Substitutions in a minibinder against an Aquimarina DUF3052 protein

The target is a DUF3052 domain-containing protein from Aquimarina.

Target sequence: MEASKIFKKLLVHKANRLLIYNAPDHYEAICHGISFDRQFTNAEKNVYDFIQIFAQKQEELEAVLPQIIPYATYDGLFWICYPKGTGNIKSNINRSTTWEAFSLINYKPVTQVAIDQTWTAMRGRPVDRVGK

Starting binder sequence: DEEIVLVDSEELKELAKSLLEDEEAFEELKEKLREEAKKNGKSVMVRQENKIFLMDEDGEFEILEEDDLQ

This is the structural model for those sequences.
């Protein structure tokens, strides 16, 4: 899959400061042409308007979300990427549990795109931007 | 240069309305769109409010917002 097509789906062109966390090697390979941080611990808070988190274990996803959220700008791009149920990676993360993970940080899912044959990306937004 | 077929079905629009909140409706929408894509031999989509629900020829299901496509 072409990198430009994937980045268009993820709205990378709208972003200024990117955090791409725990990405698989093949995904990092297509990211060589963009500037991003892999870790958030040395960054200023409220700085990333694009966050993309790869996870294969629900417990690890739920542990990292509260740590990352202080570094996210309000209503920036916030993607959780998890293995497709039809793919080769065994994971306890699925659409339902990803919805639950977003609720821990007061977000709701709004869009979903395919990254490749293995990974799905789900975008969440703050709950006050989705309803009421 | 693939064409995308707009499916104008009230049934599919109703399923799409509840998609993010109703797991059964979500799976039914995916299966029906997959069937439509096979029938047409092309990607298909349904529009509901500000959302586009897309099933491509390879069976990939996506949910997009129209505002993000500009």
């Amino acid at each position: 899959m072409e990198a430009s097509k994937i980045f268009k789906k993820l709205l990378v062109h709208k972003a200024n400061r990117l955090l791409i966390y725990n990405a698989p090697d093949h995904y990092e390979a297509i990211c060589h042409g963009i500037s991003f941080d892999r870790q958030f611990t040395n960054a200023e808070k409220n700085v990333y308007d694009f966050i993309q988190i790869f996870a294969q274990k629900q417990e690890e996803l739920e542990a990292v979300l509260p740590q990352i959220i202080p570094y996210a700008t309000y209503d920036g791009l916030f993607w959780i990427c998890y293995p497709k149920g039809t793919g080769n990676i065994k994971s306890n993360i699925n659409r339902s549990t990803t919805w639950e993970a977003f609720s821990l940080i007061n977000y709701k899912p709004v869009t979903q795109v395919a990254i490749d044959q293995t990974w799905t990306a789900m975008r969440g937004r703050p709950v006050d931007r989705v309803g009421k | 240069d693939e064409e995308i077929v707009l499916v104008d079905s009230e049934e599919l629009k109703e399923l799409a309305k509840s998609l993010l909140e109703d797991e059964e409706a979500f799976e039914e929408l995916k299966e029906k769109l997959r069937e439509e894509a096979k029938k047409n031999g092309k990607s298909v989509m349904v529009r509901q409010e500000n959302k586009i629900f897309l099933m491509d020829e390879d069976g990939e299901f996506e949910i997009l917002e129209e505002d993000d496509l500009q």

All structures and outcomes here are computed predictions, not measurements, and real binding may differ.

The first mutant changes binder Glu21 to Arg, at a position in the first helix that rests against target Trp99. The prediction is essentially unchanged, so the starting design remains the incumbent, the best so far and the base for the next mutant. Arginine still touches Trp99, suggesting that this contact accepts either charge, although binder Asp68 loses its salt bridges and Ile63 its contact with target Thr111.

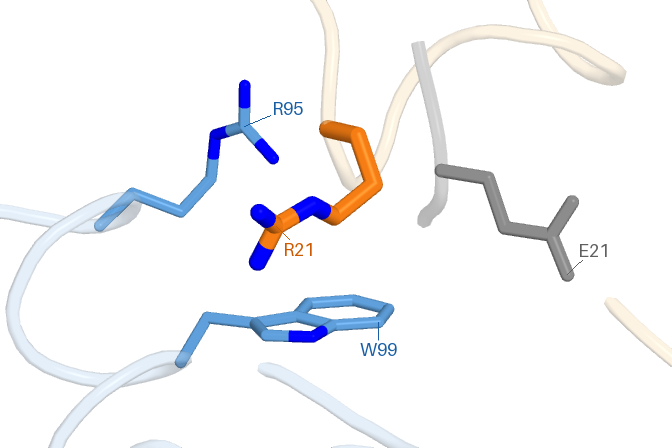
Glu21 to Arg, with the old side chain gray, the new one orange, and target Arg95 and Trp99 blue. In every panel, a dashed line is a polar contact in that particular model; the text goes by what most predictions agree on, which may be fewer bonds.

Next come Glu21 to Phe, Glu65 to Trp and Asp68 to Gln together. Glu21 touches target Trp99, Glu65 in the third strand touches target Thr111, and the loop residue Asp68 lies against target Leu11 while forming salt bridges with Lys14 and Arg123. This mutant comes out far behind in the prediction. It cannot be placed reliably on the target, and either the lost charges or the added bulk could be responsible.

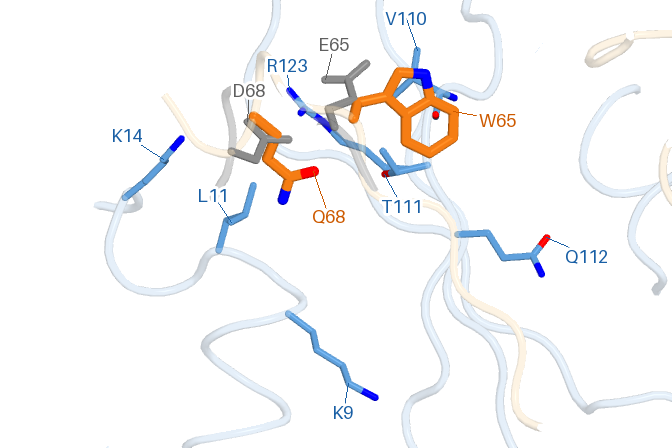
Glu65 to Trp and Asp68 to Gln, laid onto the incumbent's pose near target Leu11, Lys14, Thr111 and Arg123.

Arg34 to Lys alters a residue in the binder's second helix that has no consistent target contact. The prediction is level, and the incumbent stays. Lysine keeps the charge and likewise finds no steady partner.

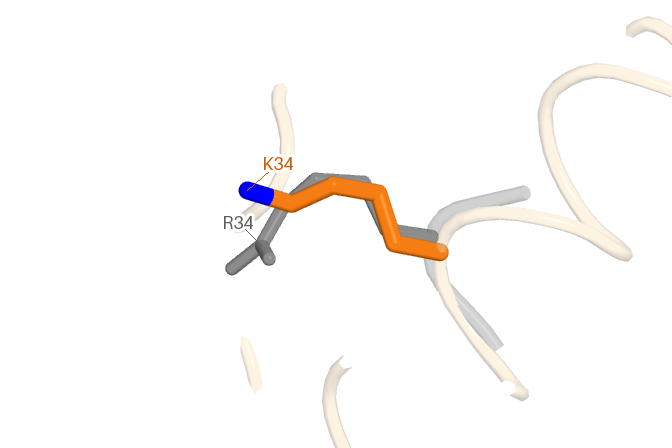
Arg34 to Lys, with no target residue close enough to show.

Ile63 to Glu changes a third-strand residue that sits against target Thr111 and Gln112 and shares a backbone-to-backbone hydrogen bond with Gln112. The result is a poorer predicted binder, with no dependable pose. A charged group is probably costly where the two backbones meet and exclude water.

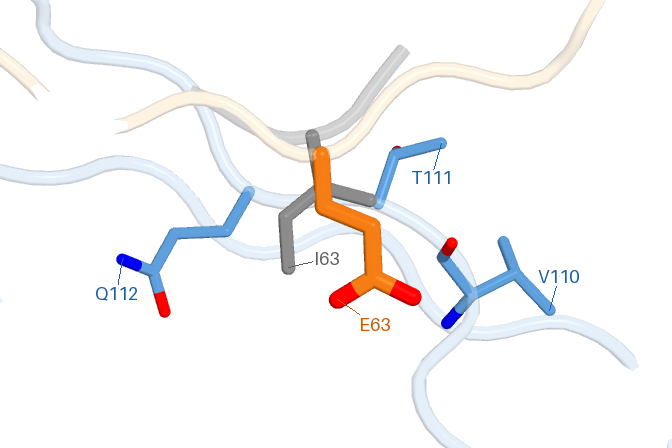
Ile63 to Glu beside target Val110, Thr111 and Gln112.

Leu20 to Tyr replaces a first-helix side chain nestled against target Trp99, Pro109 and Val110. It roughly ties in the prediction and is not kept. Tyrosine still meets Trp99 and Pro109 but now hydrogen bonds to the Val110 backbone, apparently an even trade for the packing there.

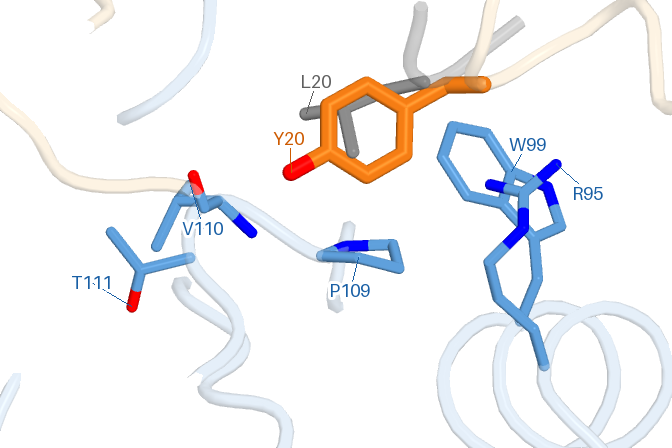
Leu20 to Tyr among target Trp99, Pro109 and Val110.

Glu21 to Pro revisits the position beside target Trp99. The prediction hardly moves, and the incumbent stands. Proline keeps the contact, and its usual disruption of helices may matter little this close to the helix end.

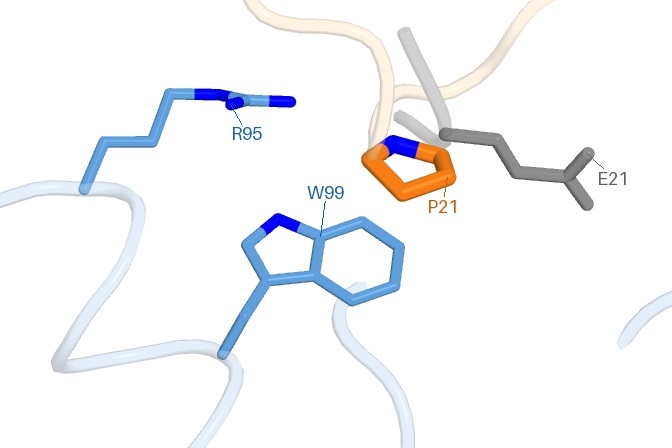
Glu21 to Pro near target Arg95 and Trp99.

Another mutant combines Glu23 to Ile, Glu60 to Ser and Asp68 to Asn. These acids pair with the target's Arg95, Lys84, and Lys14 plus Arg123, respectively, and Glu60 also touches target Ala114. It is a much poorer predicted binder. No trustworthy pose emerges, which suggests that the salt bridges matter collectively without showing which matters most.

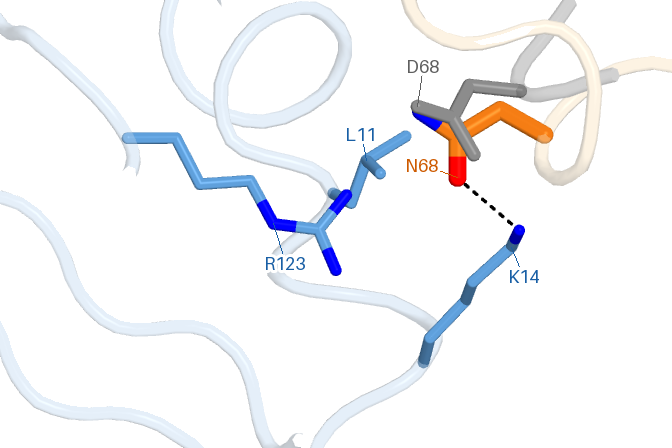
Asp68 to Asn with target Leu11, Lys14 and Arg123.

Glu21 to Ile is paired with Leu64 to Glu. The former position contacts target Trp99, while the latter, in the third strand, only grazes target Thr111 and Val113. The pair comes out behind in the prediction, and its placement is uncertain. Since position 21 has tolerated other residues, a charge beside nonpolar Val113 is the likelier cause, though it is not tested alone.

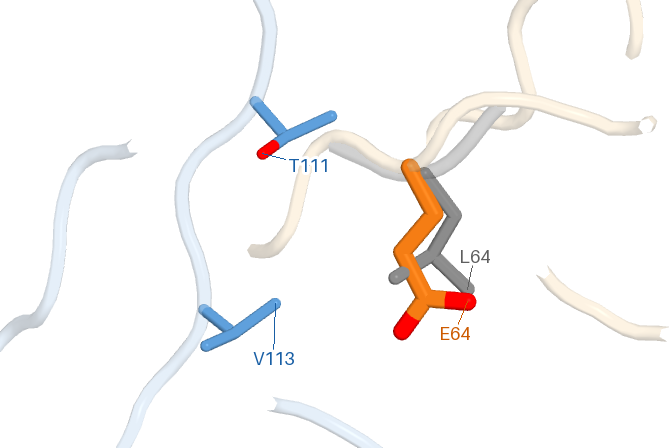
Leu64 to Glu near target Thr111 and Val113.

Glu21 to Arg returns alongside Glu62 to Asp and Leu64 to Phe. Binder Glu62 lies against target Lys9 and Val113, with a salt bridge to Lys9 and a hydrogen bond to the Ala114 backbone. Glu21 touches target Trp99, and Leu64 skims Thr111 and Val113. This mutant comes out ahead in the prediction and becomes the incumbent. Arg21 and Asp62 preserve the old contacts, and Phe64 settles onto Val113, while binder Ile63 loses touch with Thr111. Fuller coverage of Val113 is a plausible reason, but the shorter acid may contribute too.

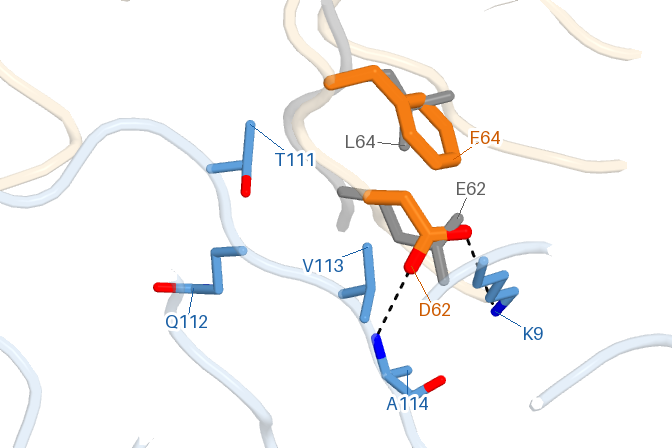
Glu62 to Asp and Leu64 to Phe with target Lys9, Val113 and Ala114.

Asp68 to Tyr, by itself, replaces the loop acid that touches target Leu11 and pairs with Lys14 and Arg123. In the prediction it falls behind. Tyrosine lies against target Lys9 and Leu11, but the salt bridges are gone. Elsewhere, binder Asp56 pairs with target Lys5, and binder Glu65 leaves Thr111. The new packing seems insufficient to replace the charge pairing.

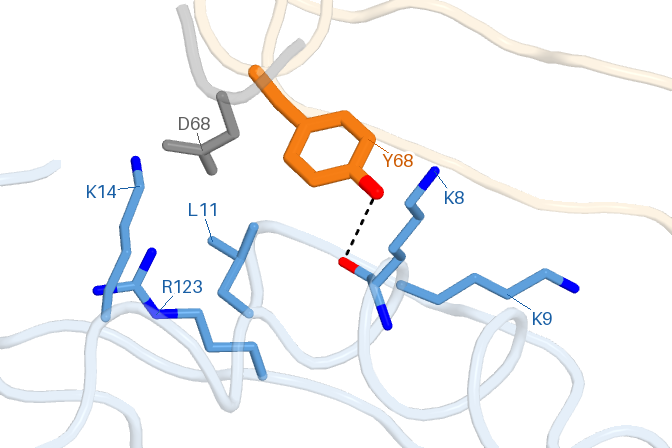
Asp68 to Tyr among target Lys9, Leu11, Lys14 and Arg123.

Leu19 to Phe changes a first-helix residue whose backbone hydrogen bonds to target Arg95. Predicted binding is about the same, so leucine stays. The bond persists, as a backbone interaction can, and new salt bridges from binder Asp56 and Glu60 to target Lys5 bring no clear benefit.

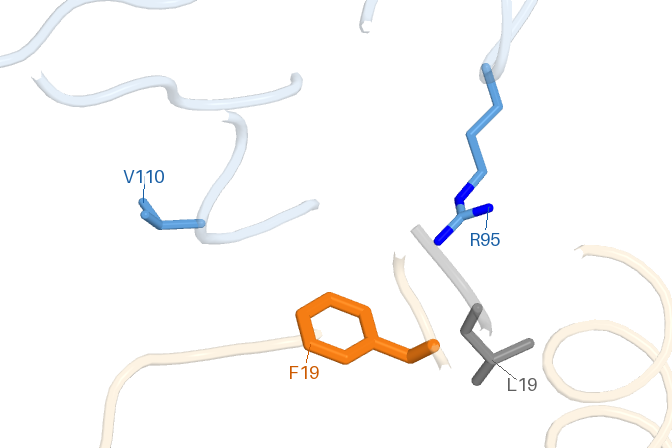
Leu19 to Phe near target Arg95 and Val110.

Phe26 to Tyr comes with Phe61 to Leu. Phe26, in the second helix, leans on target Arg95 and Gln112, while Phe61 in the third strand just brushes target Ala114. This is a better predicted binder, and both substitutions carry forward. Tyr26 keeps the ring contacts and adds a hydrogen bond to Gln112, as does the Leu61 backbone. Binder Leu20 also reaches target Thr111, and binder Asp58 pairs with Lys5. Satisfying the polar groups of Gln112 may explain the gain, though neither substitution is isolated.

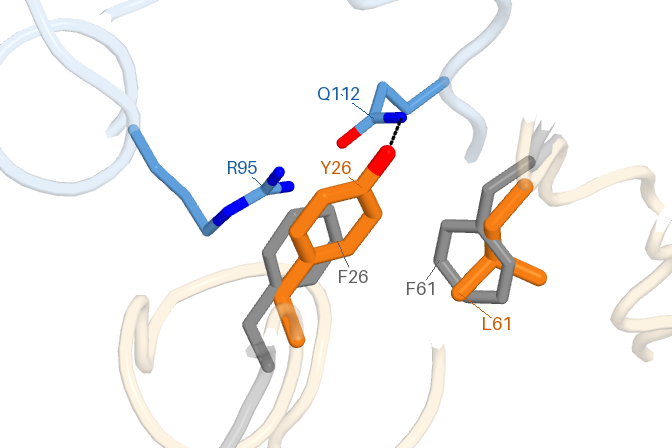
Phe26 to Tyr and Phe61 to Leu with target Arg95 and Gln112.

The next mutant carries Lys51 to Tyr, Asp62 to His and Glu65 to Phe. Lys51, in the second strand, hydrogen bonds to the backbone of target Val110, and Asp62 pairs with target Lys9. Glu65 now touches target Val110 and Thr111 and forms salt bridges with Arg123 and Arg125. The prediction puts this mutant far behind. Tyr51 makes only glancing contact, His62 stays in place without its salt bridge, and Phe65 retains only Thr111. Binder Asp58 also loses Lys5. Giving up so many polar interactions probably outweighs the contacts gained nearby.

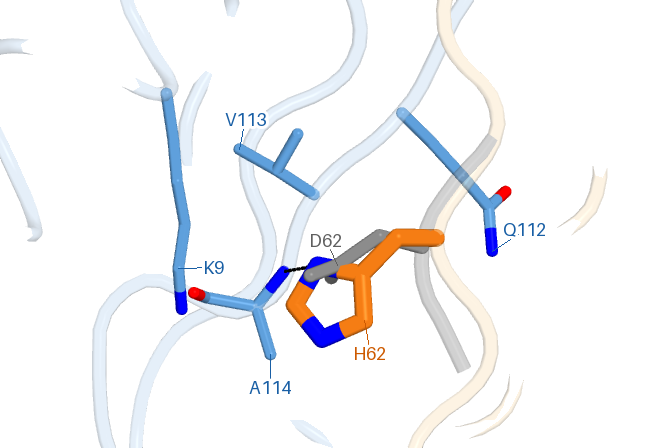
Asp62 to His beside target Lys9, Val113 and Ala114.

Leu20 to Asp and Tyr26 to Glu are tried together. Leu20 covers target Trp99, Pro109, Val110 and Thr111, and Tyr26 engages target Arg95 and Gln112. A far poorer predicted binder results. Asp20 holds only Trp99, while Glu26 forms a salt bridge with Arg95 and a hydrogen bond with Gln112 but lacks the ring's packing. Binder Arg21, Asp58 and Asp62 lose contacts as well. This patch appears to need nonpolar surface more than another charge pair.

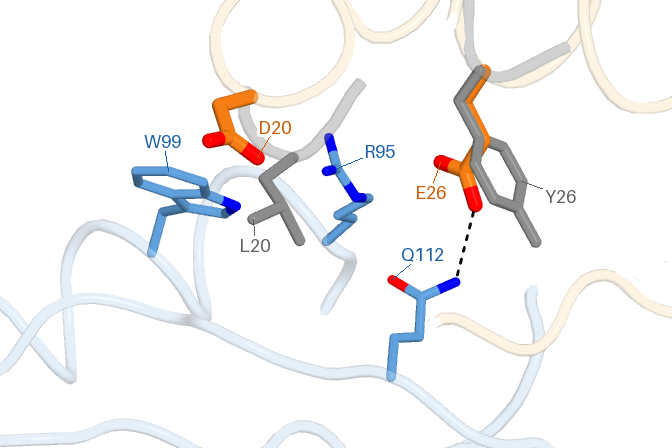
Leu20 to Asp and Tyr26 to Glu near target Arg95, Trp99 and Gln112, with the old binder laid onto the new pose.

Glu65 to Leu, alone, replaces the acid that touches target Val110 and Thr111 and pairs with Arg123 and Arg125. It comes out ahead in the prediction and takes over as incumbent. Leucine contacts only Thr111, and binder Ile63 regains its own contact there. Nonpolar packing around the threonine's methyl group may be worth more than these particular salt bridges.

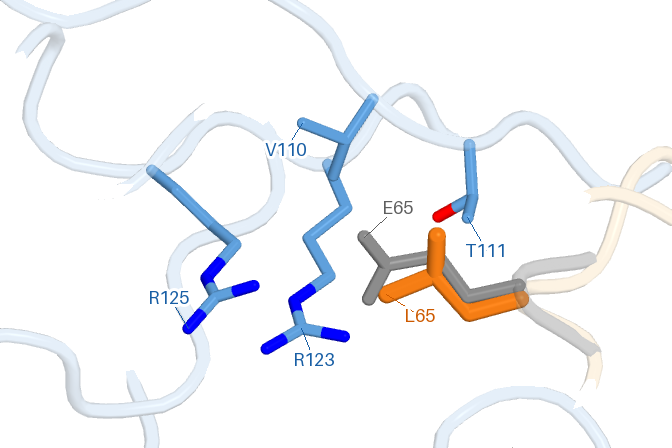
Glu65 to Leu with target Val110, Thr111, Arg123 and Arg125.

Arg21 to Lys, Glu31 to Lys and Leu54 to Ile follow. Arg21 rests on target Trp99, whereas Glu31 in the second helix and Leu54 in the second strand have no lasting target contact. The combination lands far behind in the prediction. Lys21 keeps Trp99 and the other two still lack steady contacts, yet binder Tyr26 and Ile63 lose their packing against target Gln112, and Ile63 also leaves Thr111. A shift within the binder's own fold is possible, but no single substitution can be blamed.

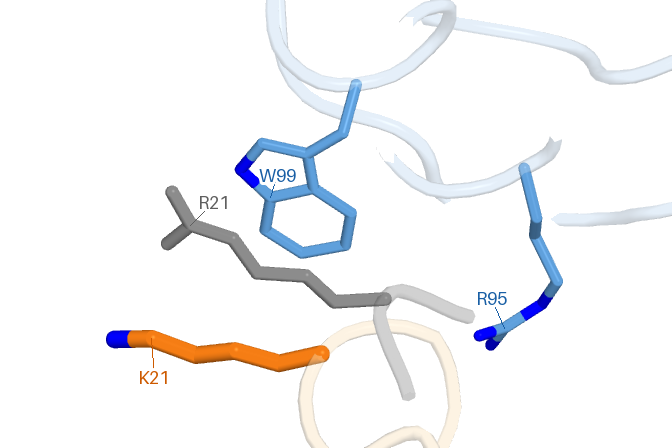
Arg21 to Lys near target Arg95 and Trp99.

Arg34 to Lys is tried on the current incumbent, where the arginine still has no regular target partner. The prediction is again a draw, and arginine stays. Lysine makes no stable contact either.

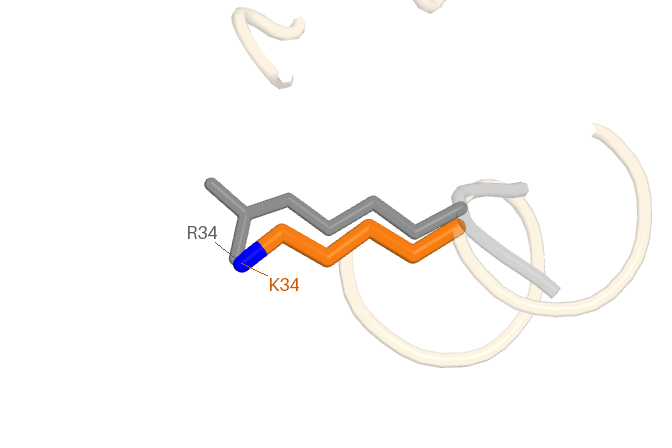
Arg34 to Lys, with no target residue within drawing range.

Leu19 to Val changes the residue whose backbone bonds to target Arg95. The mutant is a better predicted binder and is kept. Valine makes the same hydrogen bond, so its contacts do not explain the gain.

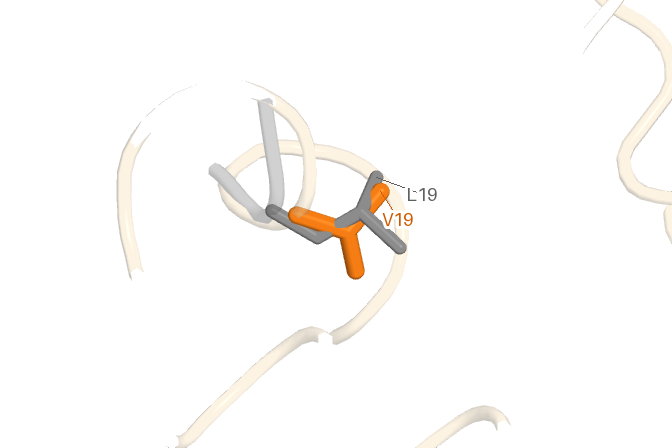
Leu19 to Val, with no target residue near enough to be drawn.

That mutant is the best overall and a far better predicted binder than the start. It carries Leu19 to Val, Glu21 to Arg, Phe26 to Tyr, Phe61 to Leu, Glu62 to Asp, Leu64 to Phe and Glu65 to Leu.

Final binder sequence: DEEIVLVDSEELKELAKSVLRDEEAYEELKEKLREEAKKNGKSVMVRQENKIFLMDEDGELDIFLEDDLQ

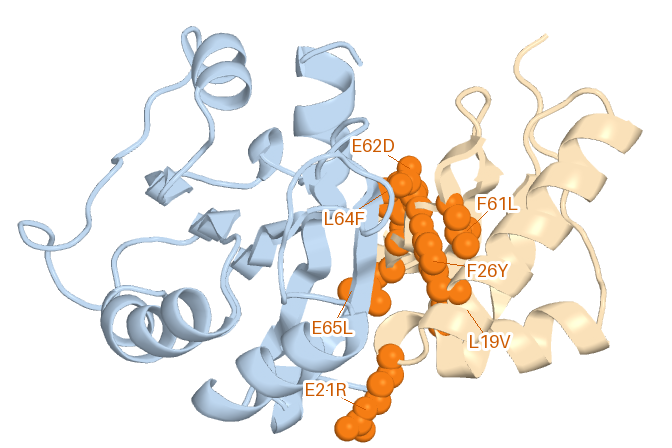
The final complex, with the target pale blue, the binder pale orange and the side chains that differ from the start as orange spheres.

The predictions favor a binder whose third strand lays nonpolar side chains along target residues 111 to 113: Ile63 and Leu65 on Thr111, and Phe64 on Val113, with the Ile63 backbone bonded to Gln112. From the helices, they favor leucine at binder position 20, where tyrosine does about as well, and a ring at 26, with tyrosine able to both cover and hydrogen bond to target Gln112. Valine is preferred at binder position 19 for unclear reasons, while 21 accepts quite different residues against target Trp99.

Around that center, the favored design meets the target's positive charges with acids: binder Glu23 with Arg95, Asp56 and Asp58 with Lys5, Glu60 with Lys84, Asp56 and Asp62 with Lys9, and Asp68 with Lys14 and Arg123. Only Asp68 is supported by a single substitution, and position 65 shows that a salt bridge is not always the best use of a site. The predictions argue against an acid at binder position 63 and, on the evidence of combined substitutions, at 20, 26 and 64. They also disfavor removing several of the surrounding acids at once.